# Designing a minibinder against a fibronectin type-III domain protein

A tyrosine stands out from a beta strand of the target, with a phenylalanine just along the chain, offering a binder both aromatic surface and a hydroxyl for hydrogen bonding. The target is a fibronectin type-III domain-containing protein from Marinilabiliaceae, and the starting design is a helical minibinder of 93 residues.

Target sequence: MEKTKYWLMALVITVLLGCEKMEDNYEQYISHRIYSPKVMDLTAHIGYKTALLEWTNPAGDMAQKIEIVYDDVLIHSEELISSYQLTDLELKGYQVFVYTIDQHGNRSVPAQVYIFPSGEEE

Starting design: DEFSEEELRELRERMEEIIRELFRENLEEMRRKGFNARKQRRLYRKMKYRMEDFLENFRRNQRRYEEIQYSREELLEQFRQNMQQYFERALRQ

Predicted starting complex, target first:
Amino acid sequence: MEKTKYWLMALVITVLLGCEKMEDNYEQYISHRIYSPKVMDLTAHIGYKTALLEWTNPAGDMAQKIEIVYDDVLIHSEELISSYQLTDLELKGYQVFVYTIDQHGNRSVPAQVYIFPSGEEE
Amino acid sequence: DEFSEEELRELRERMEEIIRELFRENLEEMRRKGFNARKQRRLYRKMKYRMEDFLENFRRNQRRYEEIQYSREELLEQFRQNMQQYFERALRQ
């Protein structure tokens, strides 16, 4: 126990460095770095095991591509689409994230929407 | 960073109140659509299931929510809109 005080100090430093994996790049790396402009007004229209996503792309010519992420699925579009239909969804909830990608490869802060596809058939 | 159990419990409590408010606001409509007590309890259970699923998705996406510095109020409004749409769809059938 007495010889553990250095280990307790190291543990505290490790915890602070663990906060630093957020913090090594924390405030200035994550939140103040170069980001592509974000999409606006992301909405979802639920259907039978489907969801139609719609959004408004940012003005200007910086954003050029779209990425959509949910669970382990990544959908990449080389075009700045403003809608996309998800199909073959399971009857569970998904948190869906939509990013733009600018001409330099930077991701936007994502827009998000929660969906739960219909299983109450049509 | 992990969400505390207290944070998740507080969110659940607020979401449960949203579900109860939806039921209170729509009692007459449910009656007009032929919802007896059994149908109402079934719908309530389905909405509670969706609430738990929503909370699990929120927890699973912790890193993405940390990146976007989520707003609790916006999250709850998103939940409310989802539940309202589900409720309205259930009443049409």

That tyrosine is Tyr114 and the phenylalanine is Phe116. The binder's second helix lies across both, the following loop reaches target Phe97 and Pro110, and the third helix meets target Tyr114 and Ile46.

Every structure and outcome here comes from computer modelling, not from laboratory measurement. Each trial edits the binder and compares the variant with the parent, the best design up to that point.

## Trial 1: Glu66Ala

Would the Glu66Ala variant bind the target better or worse than the parent?

Prediction: Neither; about the same. This loop position makes no lasting contact as glutamate or alanine, so its charge seems dispensable. Neighbouring binder Tyr65 gains a hydrogen bond to target Gln112, to no evident benefit. The parent stays.

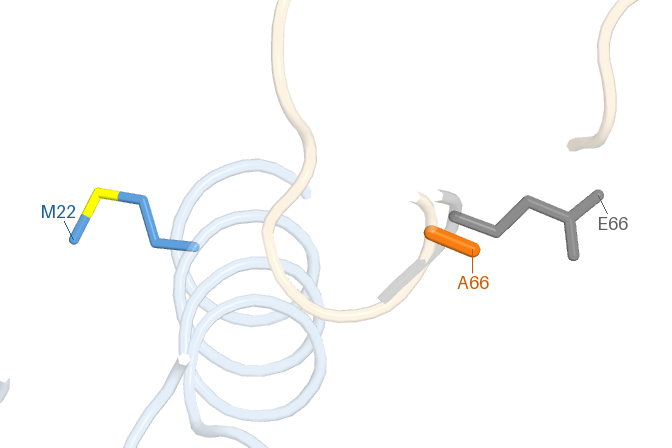
Glu66Ala near target Met22, with the old side chain gray, the new one orange and target residues blue. Only one of the repeated predictions is pictured each time, with dashes for its possible hydrogen bonds; a bond that most other predictions lack is treated as absent in the text.

## Trial 2: Arg50Leu and Phe54Asp

Where does the variant with Arg50Leu and Phe54Asp land relative to the parent?

Prediction: Far below it. In the parent's second helix, Arg50 rests against target Phe116 and Phe54 against target Tyr114. The variant cannot be placed reliably on the target and is dropped. Putting a short, charged aspartate where two rings meet is a plausible cause, though the edits are not tested separately.

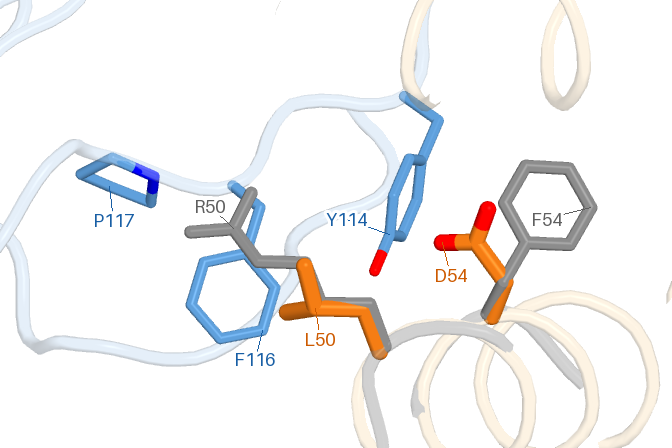
Arg50Leu and Phe54Asp laid onto the parent's pose, with target Tyr114, Phe116 and Pro117.

## Trial 3: Asn61Val and Glu66Pro

In the model, do Asn61Val and Glu66Pro tighten or loosen the complex?

Prediction: They tighten it. Asn61, on the second helix, touches target Phe97; valine meets both that ring and target Gln95. Pro66 stays off the target but may stiffen the loop.

The pose shifts. Binder Arg50 gains hydrogen bonds to the backbone of target Phe116 and Pro117, and binder Asn57 trades its bond to target Gly93 for one to Gln95. Binder Arg64 leaves Phe97, and Tyr65 loses its bond to Gln95. A compact nonpolar group should suit the aromatic surface, but either edit could be responsible. Both carry forward.

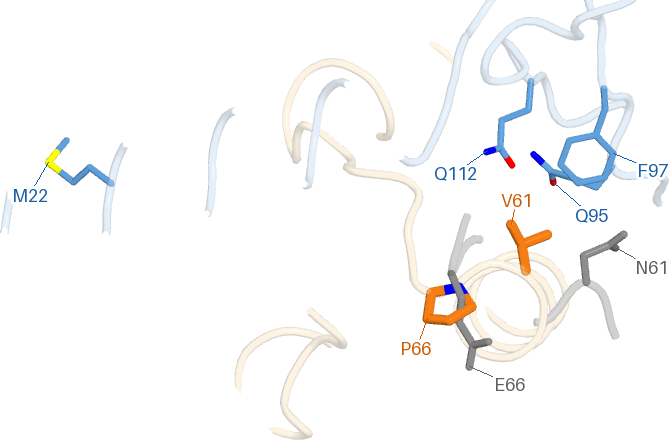
Asn61Val and Glu66Pro, with target Met22, Gln95, Phe97 and Gln112.

## Trial 4: Tyr70Gly

Would Tyr70Gly make predicted binding stronger or weaker?

Prediction: Neither; about the same. The loop tyrosine lies against target Gln112 and hydrogen-bonds to it, and glycine gives that up. Binder Ile68 also moves from Gln112 to target Phe97. The tyrosine's contacts appear expendable, and the parent is unchanged.

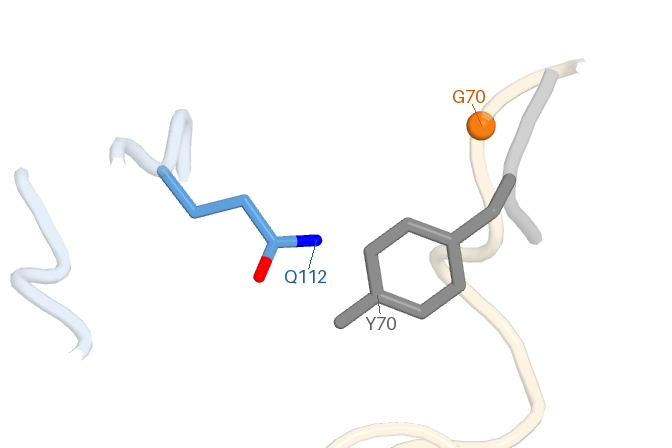
Tyr70Gly beside target Gln112.

## Trial 5: Ile68Ser

Where does the Ile68Ser variant land relative to the parent?

Prediction: On par. Isoleucine in this loop touches target Pro110 and Gln112. Serine instead hydrogen-bonds to Gln112 through its backbone, while binder Tyr70 gains a bond to target Gln95. The polar gains may offset the lost packing. The edit is not kept.

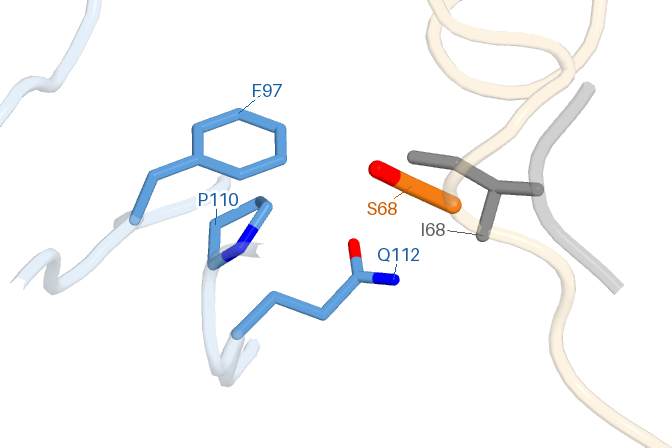
Ile68Ser, with the parent laid onto the new pose, near target Phe97, Pro110 and Gln112.

## Trial 6: Tyr65Arg and Arg89Tyr

Do Tyr65Arg and Arg89Tyr tighten or loosen the modelled complex?

Prediction: They tighten it. In the loop, Tyr65 leans on target Phe97, whereas the long arginine hydrogen-bonds to target Tyr99. Binder Ile68 picks up contact with Phe97, and Tyr70 bonds to target Gln95.

On the third helix, Arg89 touches target Ile46, Gly47 and Ser118 and hydrogen-bonds to Ser118 and the Glu120 backbone. Tyrosine simply lies against Ser118 and Gly119, where a flat ring may suit such small residues. The credit cannot be divided, and both edits enter the parent.

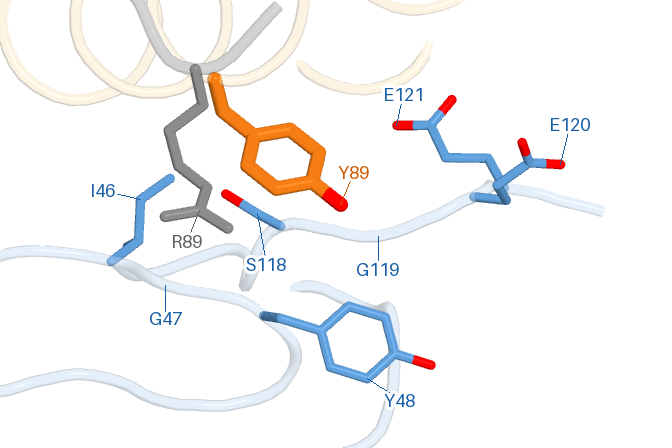
Arg89Tyr among target Ile46, Gly47, Ser118, Gly119 and Glu120.

## Trial 7: Arg65Ile and Ile68Tyr

Would the variant with Arg65Ile and Ile68Tyr bind better or worse than the parent?

Prediction: Worse. Isoleucine at 65 touches target Phe97 but cannot keep the hydrogen bond to target Tyr99. The bulky tyrosine at 68 meets target Val109, abandoning Phe97, Pro110 and Gln112. Either loss could matter, and neither loop edit is kept.

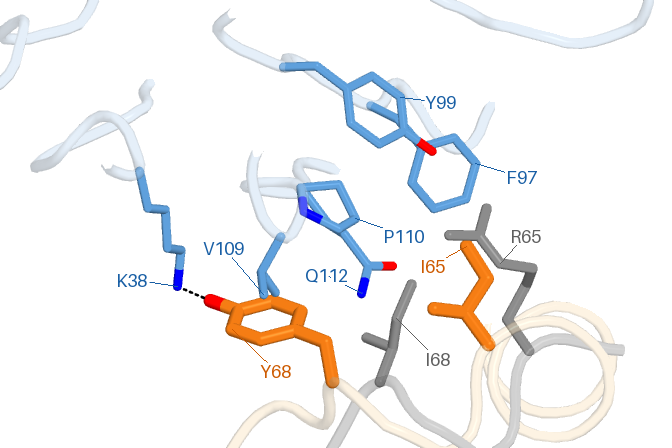
Arg65Ile and Ile68Tyr, with target Phe97, Tyr99, Val109, Pro110 and Gln112.

## Trial 8: Phe58Gln

Where does the Phe58Gln variant land relative to the parent?

Prediction: Above it. Phe58, on the second helix, has no consistent partner on the target, whereas glutamine hydrogen-bonds to target Gln95. Amides can both donate and accept, which probably makes them a good match.

Nearby bonds rearrange: binder Tyr70 swaps the side chains of target Gln95 and Gln112 for the Gln112 backbone, the Ile68 backbone bonds to Gln112, and binder Gln78 releases it. Here the gain belongs to a single edit, which carries forward.

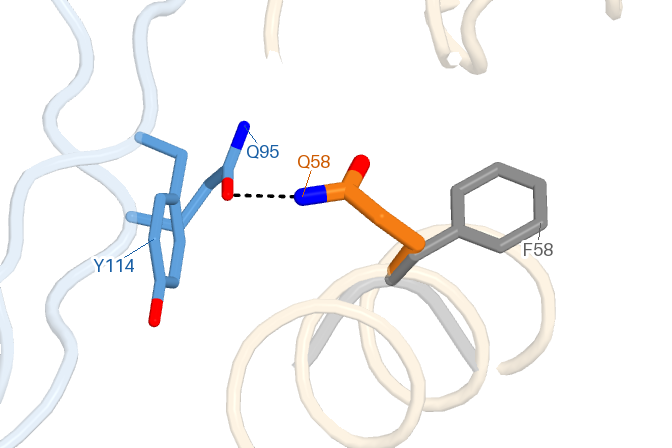
Phe58Gln with target Gln95 and Tyr114.

## Trial 9: Arg50Glu, Asp53Val and Ile68Asn

In the model, do Arg50Glu, Asp53Val and Ile68Asn tighten or loosen the complex?

Prediction: They loosen it greatly, leaving no dependable pose. In the parent, Arg50 hydrogen-bonds to the backbone of target Phe116 and Pro117, and Asp53 to target Tyr114 and the Gly93 backbone. Both touch Phe116, while Ile68 contacts target Phe97 and Pro110.

Valine cannot make aspartate's side-chain bonds, and glutamate brings negative charge near the target's acidic tail. Since serine is tolerated at 68, the helix edits are the likelier culprits. All are discarded.

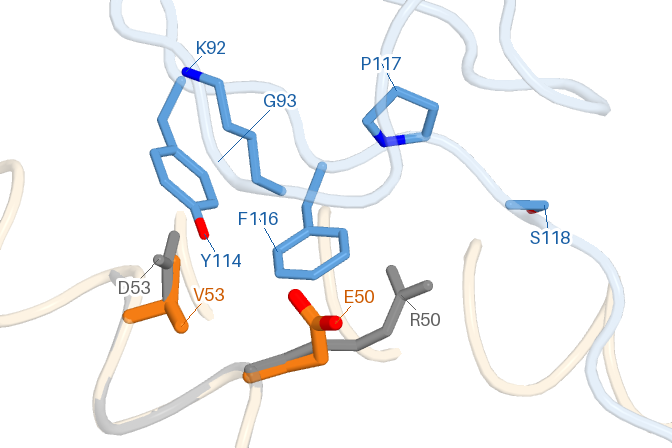
Arg50Glu and Asp53Val laid onto the parent's pose, with target Gly93, Tyr114, Phe116 and Pro117.

## Trial 10: Gln40Ile

Would the Gln40Ile variant bind better or worse than the parent?

Prediction: Neither; about the same. This part of the second helix lies away from the target, so the added nonpolar surface finds no partner there. The parent stays.

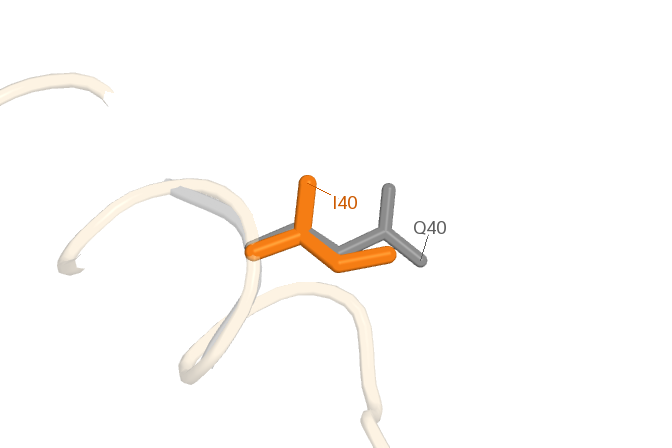
Gln40Ile, with no target residue close enough to be drawn.

## Trial 11: Val61Leu and Gln93Arg

Where does the variant with Val61Leu and Gln93Arg land relative to the parent?

Prediction: Below it. Val61 now touches target Gln95, and leucine reaches Phe97 as well. At the binder's end, Gln93 is free of the target and arginine only grazes target Gly119. Binder Arg50 gains a salt bridge to target Glu121. These added contacts do not explain the decline, though leucine may fit less comfortably. Both edits are dropped.

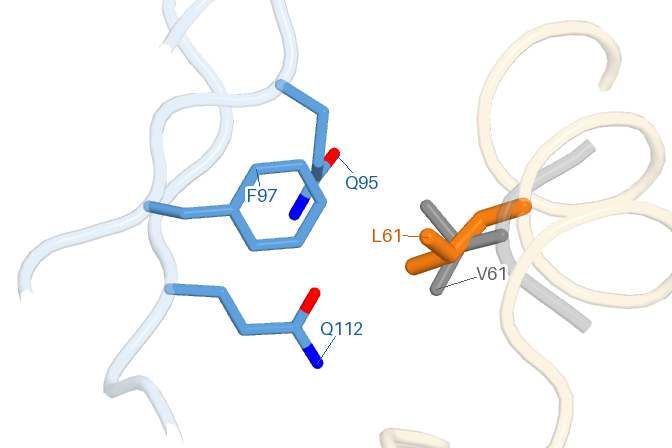
Val61Leu with target Gln95, Phe97 and Gln112.

## Trial 12: Phe54Gln and Val61Glu

Do Phe54Gln and Val61Glu tighten or loosen the modelled complex?

Prediction: They loosen it greatly. Glutamine still touches target Tyr114, but without phenylalanine's ring. Glutamate keeps valine's contact with target Gln95 and brings a charge against Phe97. Binder Gln58 loses its hydrogen bond to Gln95, and binder Arg50 and Ile68 also lose bonds.

New links from binder Lys46 to target Glu120, and from binder Gln78 to the target backbone, do not compensate. Polar groups probably suit these aromatic surfaces poorly, and the parent stays.

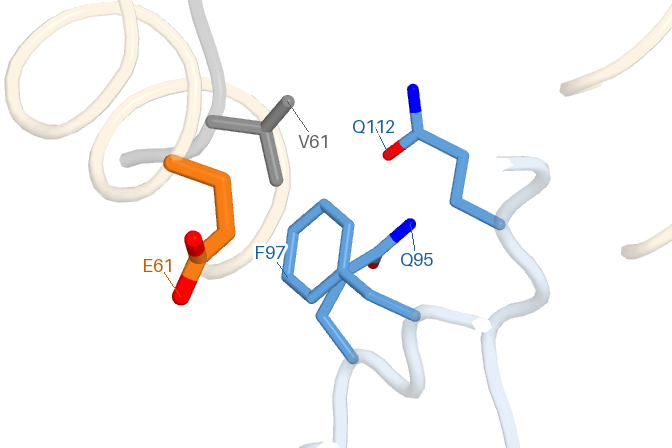
Val61Glu with target Gln95, Phe97 and Gln112.

## Trial 13: Asn57Val and Asn82Ala

Would the variant with Asn57Val and Asn82Ala bind better or worse than the parent?

Prediction: Better. The asparagines, on the second and third helices, both touch target Tyr114 without hydrogen-bonding to the target. Val57 and Ala82 keep that contact, and valine adds target Gly93 and Gln95. Replacing unpaired amides with small nonpolar groups plausibly makes the ring easier to bury.

Binder Gln78 bonds to Gln95, Gln85 reaches target Ala44, and Lys46 pairs with target Glu120. Meanwhile binder Arg50 loses its bonds to the target backbone, and Ile68 leaves target Pro110. The edits carry forward together.

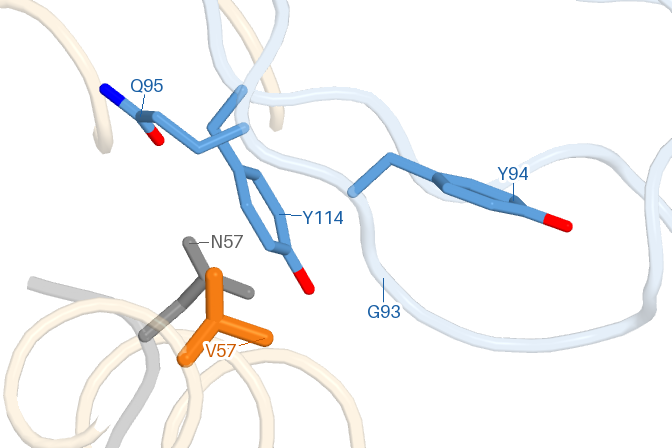
Asn57Val with target Gly93, Tyr94, Gln95 and Tyr114.

## Trial 14: Arg24Glu, Arg50Ile and Tyr86Gln

Where does the variant with Arg24Glu, Arg50Ile and Tyr86Gln land relative to the parent?

Prediction: Above it. Position 24, on the first helix, stays off the target. Arg50 by now only rests against target Phe116, while isoleucine spans that ring and Tyr114. On the third helix, Gln86 replaces tyrosine's contact with target Ile46 by a hydrogen bond to the Phe116 backbone.

Binder Gln85 takes up Ile46 and bonds to the Tyr114 backbone, Ile68 regains target Pro110, and the Lys46 salt bridge disappears. Covering the rings while pairing with their backbone may explain the gain, though no edit is isolated. All three are kept.

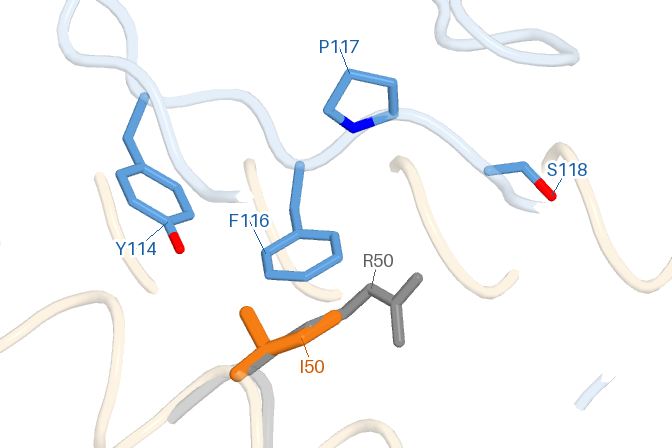
Arg50Ile with target Tyr114, Phe116, Pro117 and Ser118.

## Trial 15: Arg45Glu

In the model, does Arg45Glu tighten or loosen the complex?

Prediction: Neither; it is essentially unchanged. This second-helix position holds no target contact with either charge. Binder Tyr89 newly touches target Glu122, without apparent benefit. The parent stays.

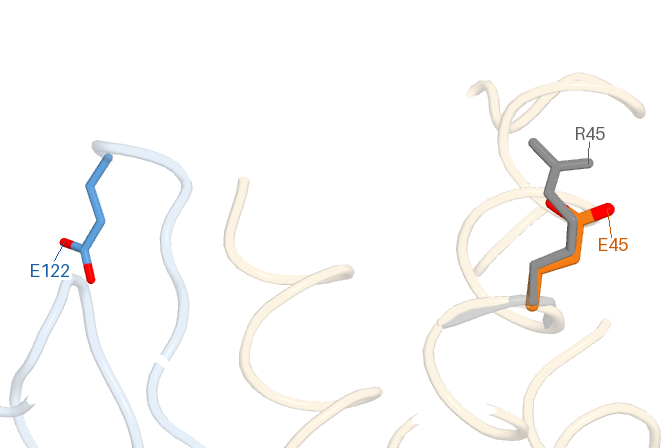
Arg45Glu near target Glu122.

## Trial 16: Ile68His and Tyr89Phe

Would the variant with Ile68His and Tyr89Phe bind better or worse than the parent?

Prediction: Neither; about the same. Histidine keeps target Pro110, loses Phe97 and hydrogen-bonds to Gln112 through its backbone. Tyr89 now lies against target Ile46, Gly47 and Ser118; phenylalanine retains these and adds Glu120 and Glu122, but forfeits the hydrogen bond to Ser118.

Binder Gln78 bonds to the Gln112 backbone, and binder Arg92 pairs with Glu122. The hydroxyl at 89 seems optional, unless gains mask its loss. Neither edit is kept.

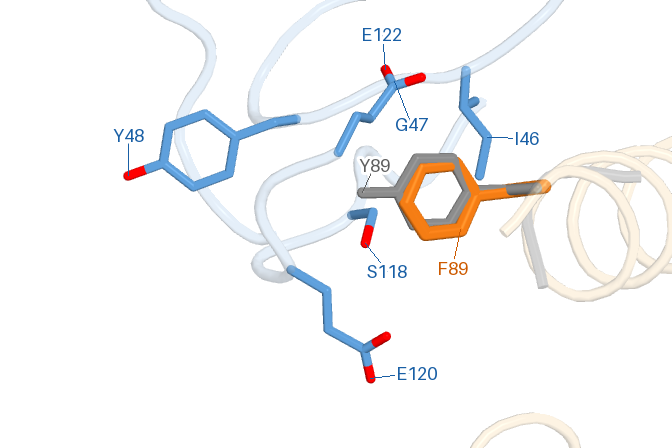
Tyr89Phe with target Ile46, Gly47, Ser118, Glu120 and Glu122.

## Trial 17: Lys46Tyr, Asp53Glu and Val57Ile

Where does the variant with Lys46Tyr, Asp53Glu and Val57Ile land relative to the parent?

Prediction: Below it. All three sit on the second helix. Lys46 only brushes target Ser118, whereas tyrosine meets target Phe116. Glu53 still touches Phe116 but loses aspartate's hydrogen bonds to target Gly93 and Tyr114. Ile57 keeps Gly93 and Tyr114 but loses target Gln95, and binder Ile50 slips off Tyr114.

Glutamate's extra length probably misplaces the carboxylate, although the other edits may contribute. The parent stays.

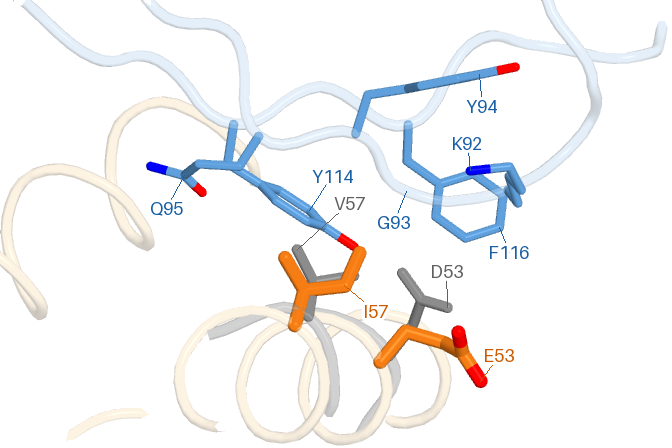
Asp53Glu and Val57Ile with target Gly93, Gln95, Tyr114 and Phe116.

## The final design

The best design overall comes from trial 14. It is predicted to bind far better than the start, with a confidently modelled interface. It carries Arg24Glu, Arg50Ile, Asn57Val, Phe58Gln, Asn61Val, Tyr65Arg, Glu66Pro, Asn82Ala, Tyr86Gln and Arg89Tyr.

Final sequence: DEFSEEELRELRERMEEIIRELFEENLEEMRRKGFNARKQRRLYRKMKYIMEDFLEVQRRVQRRRPEIQYSREELLEQFRQAMQQQFEYALRQ

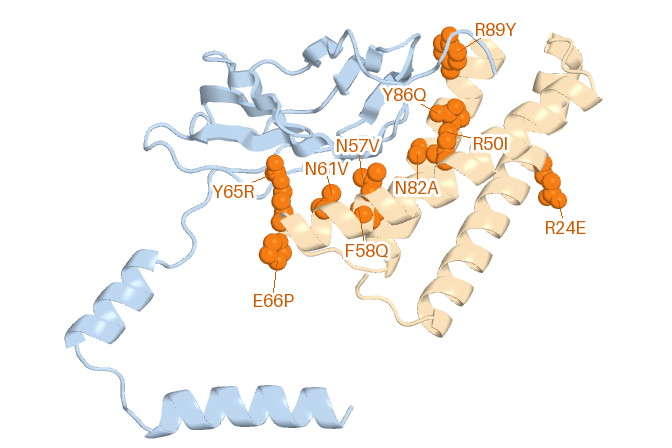
The final complex, with the target pale blue, the binder pale orange and side chains that differ from the start as orange spheres.

## What does this target want from a binder?

The predictions favor nonpolar cover for target Tyr114 and Phe116, supplied by binder Tyr49, Ile50, Phe54, Val57 and Ala82, with compact Val61 against target Gln95 and Phe97.

They also favor well-placed polar groups around that cover. Binder Asp53 bonds to target Gly93 and Tyr114, Gln58 and Gln78 to target Gln95, and Arg65 to target Tyr99. Binder Gln85 and Gln86 pair with the backbone of Tyr114 and Phe116. Further along, an aromatic ring at binder 89 covers target Ile46, Gly47 and Ser118, while binder Glu88 and Arg92 bond to target His45 and the Ile46 backbone.

The predictions argue against making binder 54 polar, replacing Asp53, or putting a larger or charged residue at 61, though all this evidence comes from combined edits. Lone edits at binder 40, 45, 66, 68 and 70 make little difference, and extra contacts with the target's acidic tail bring no reliable predicted gain.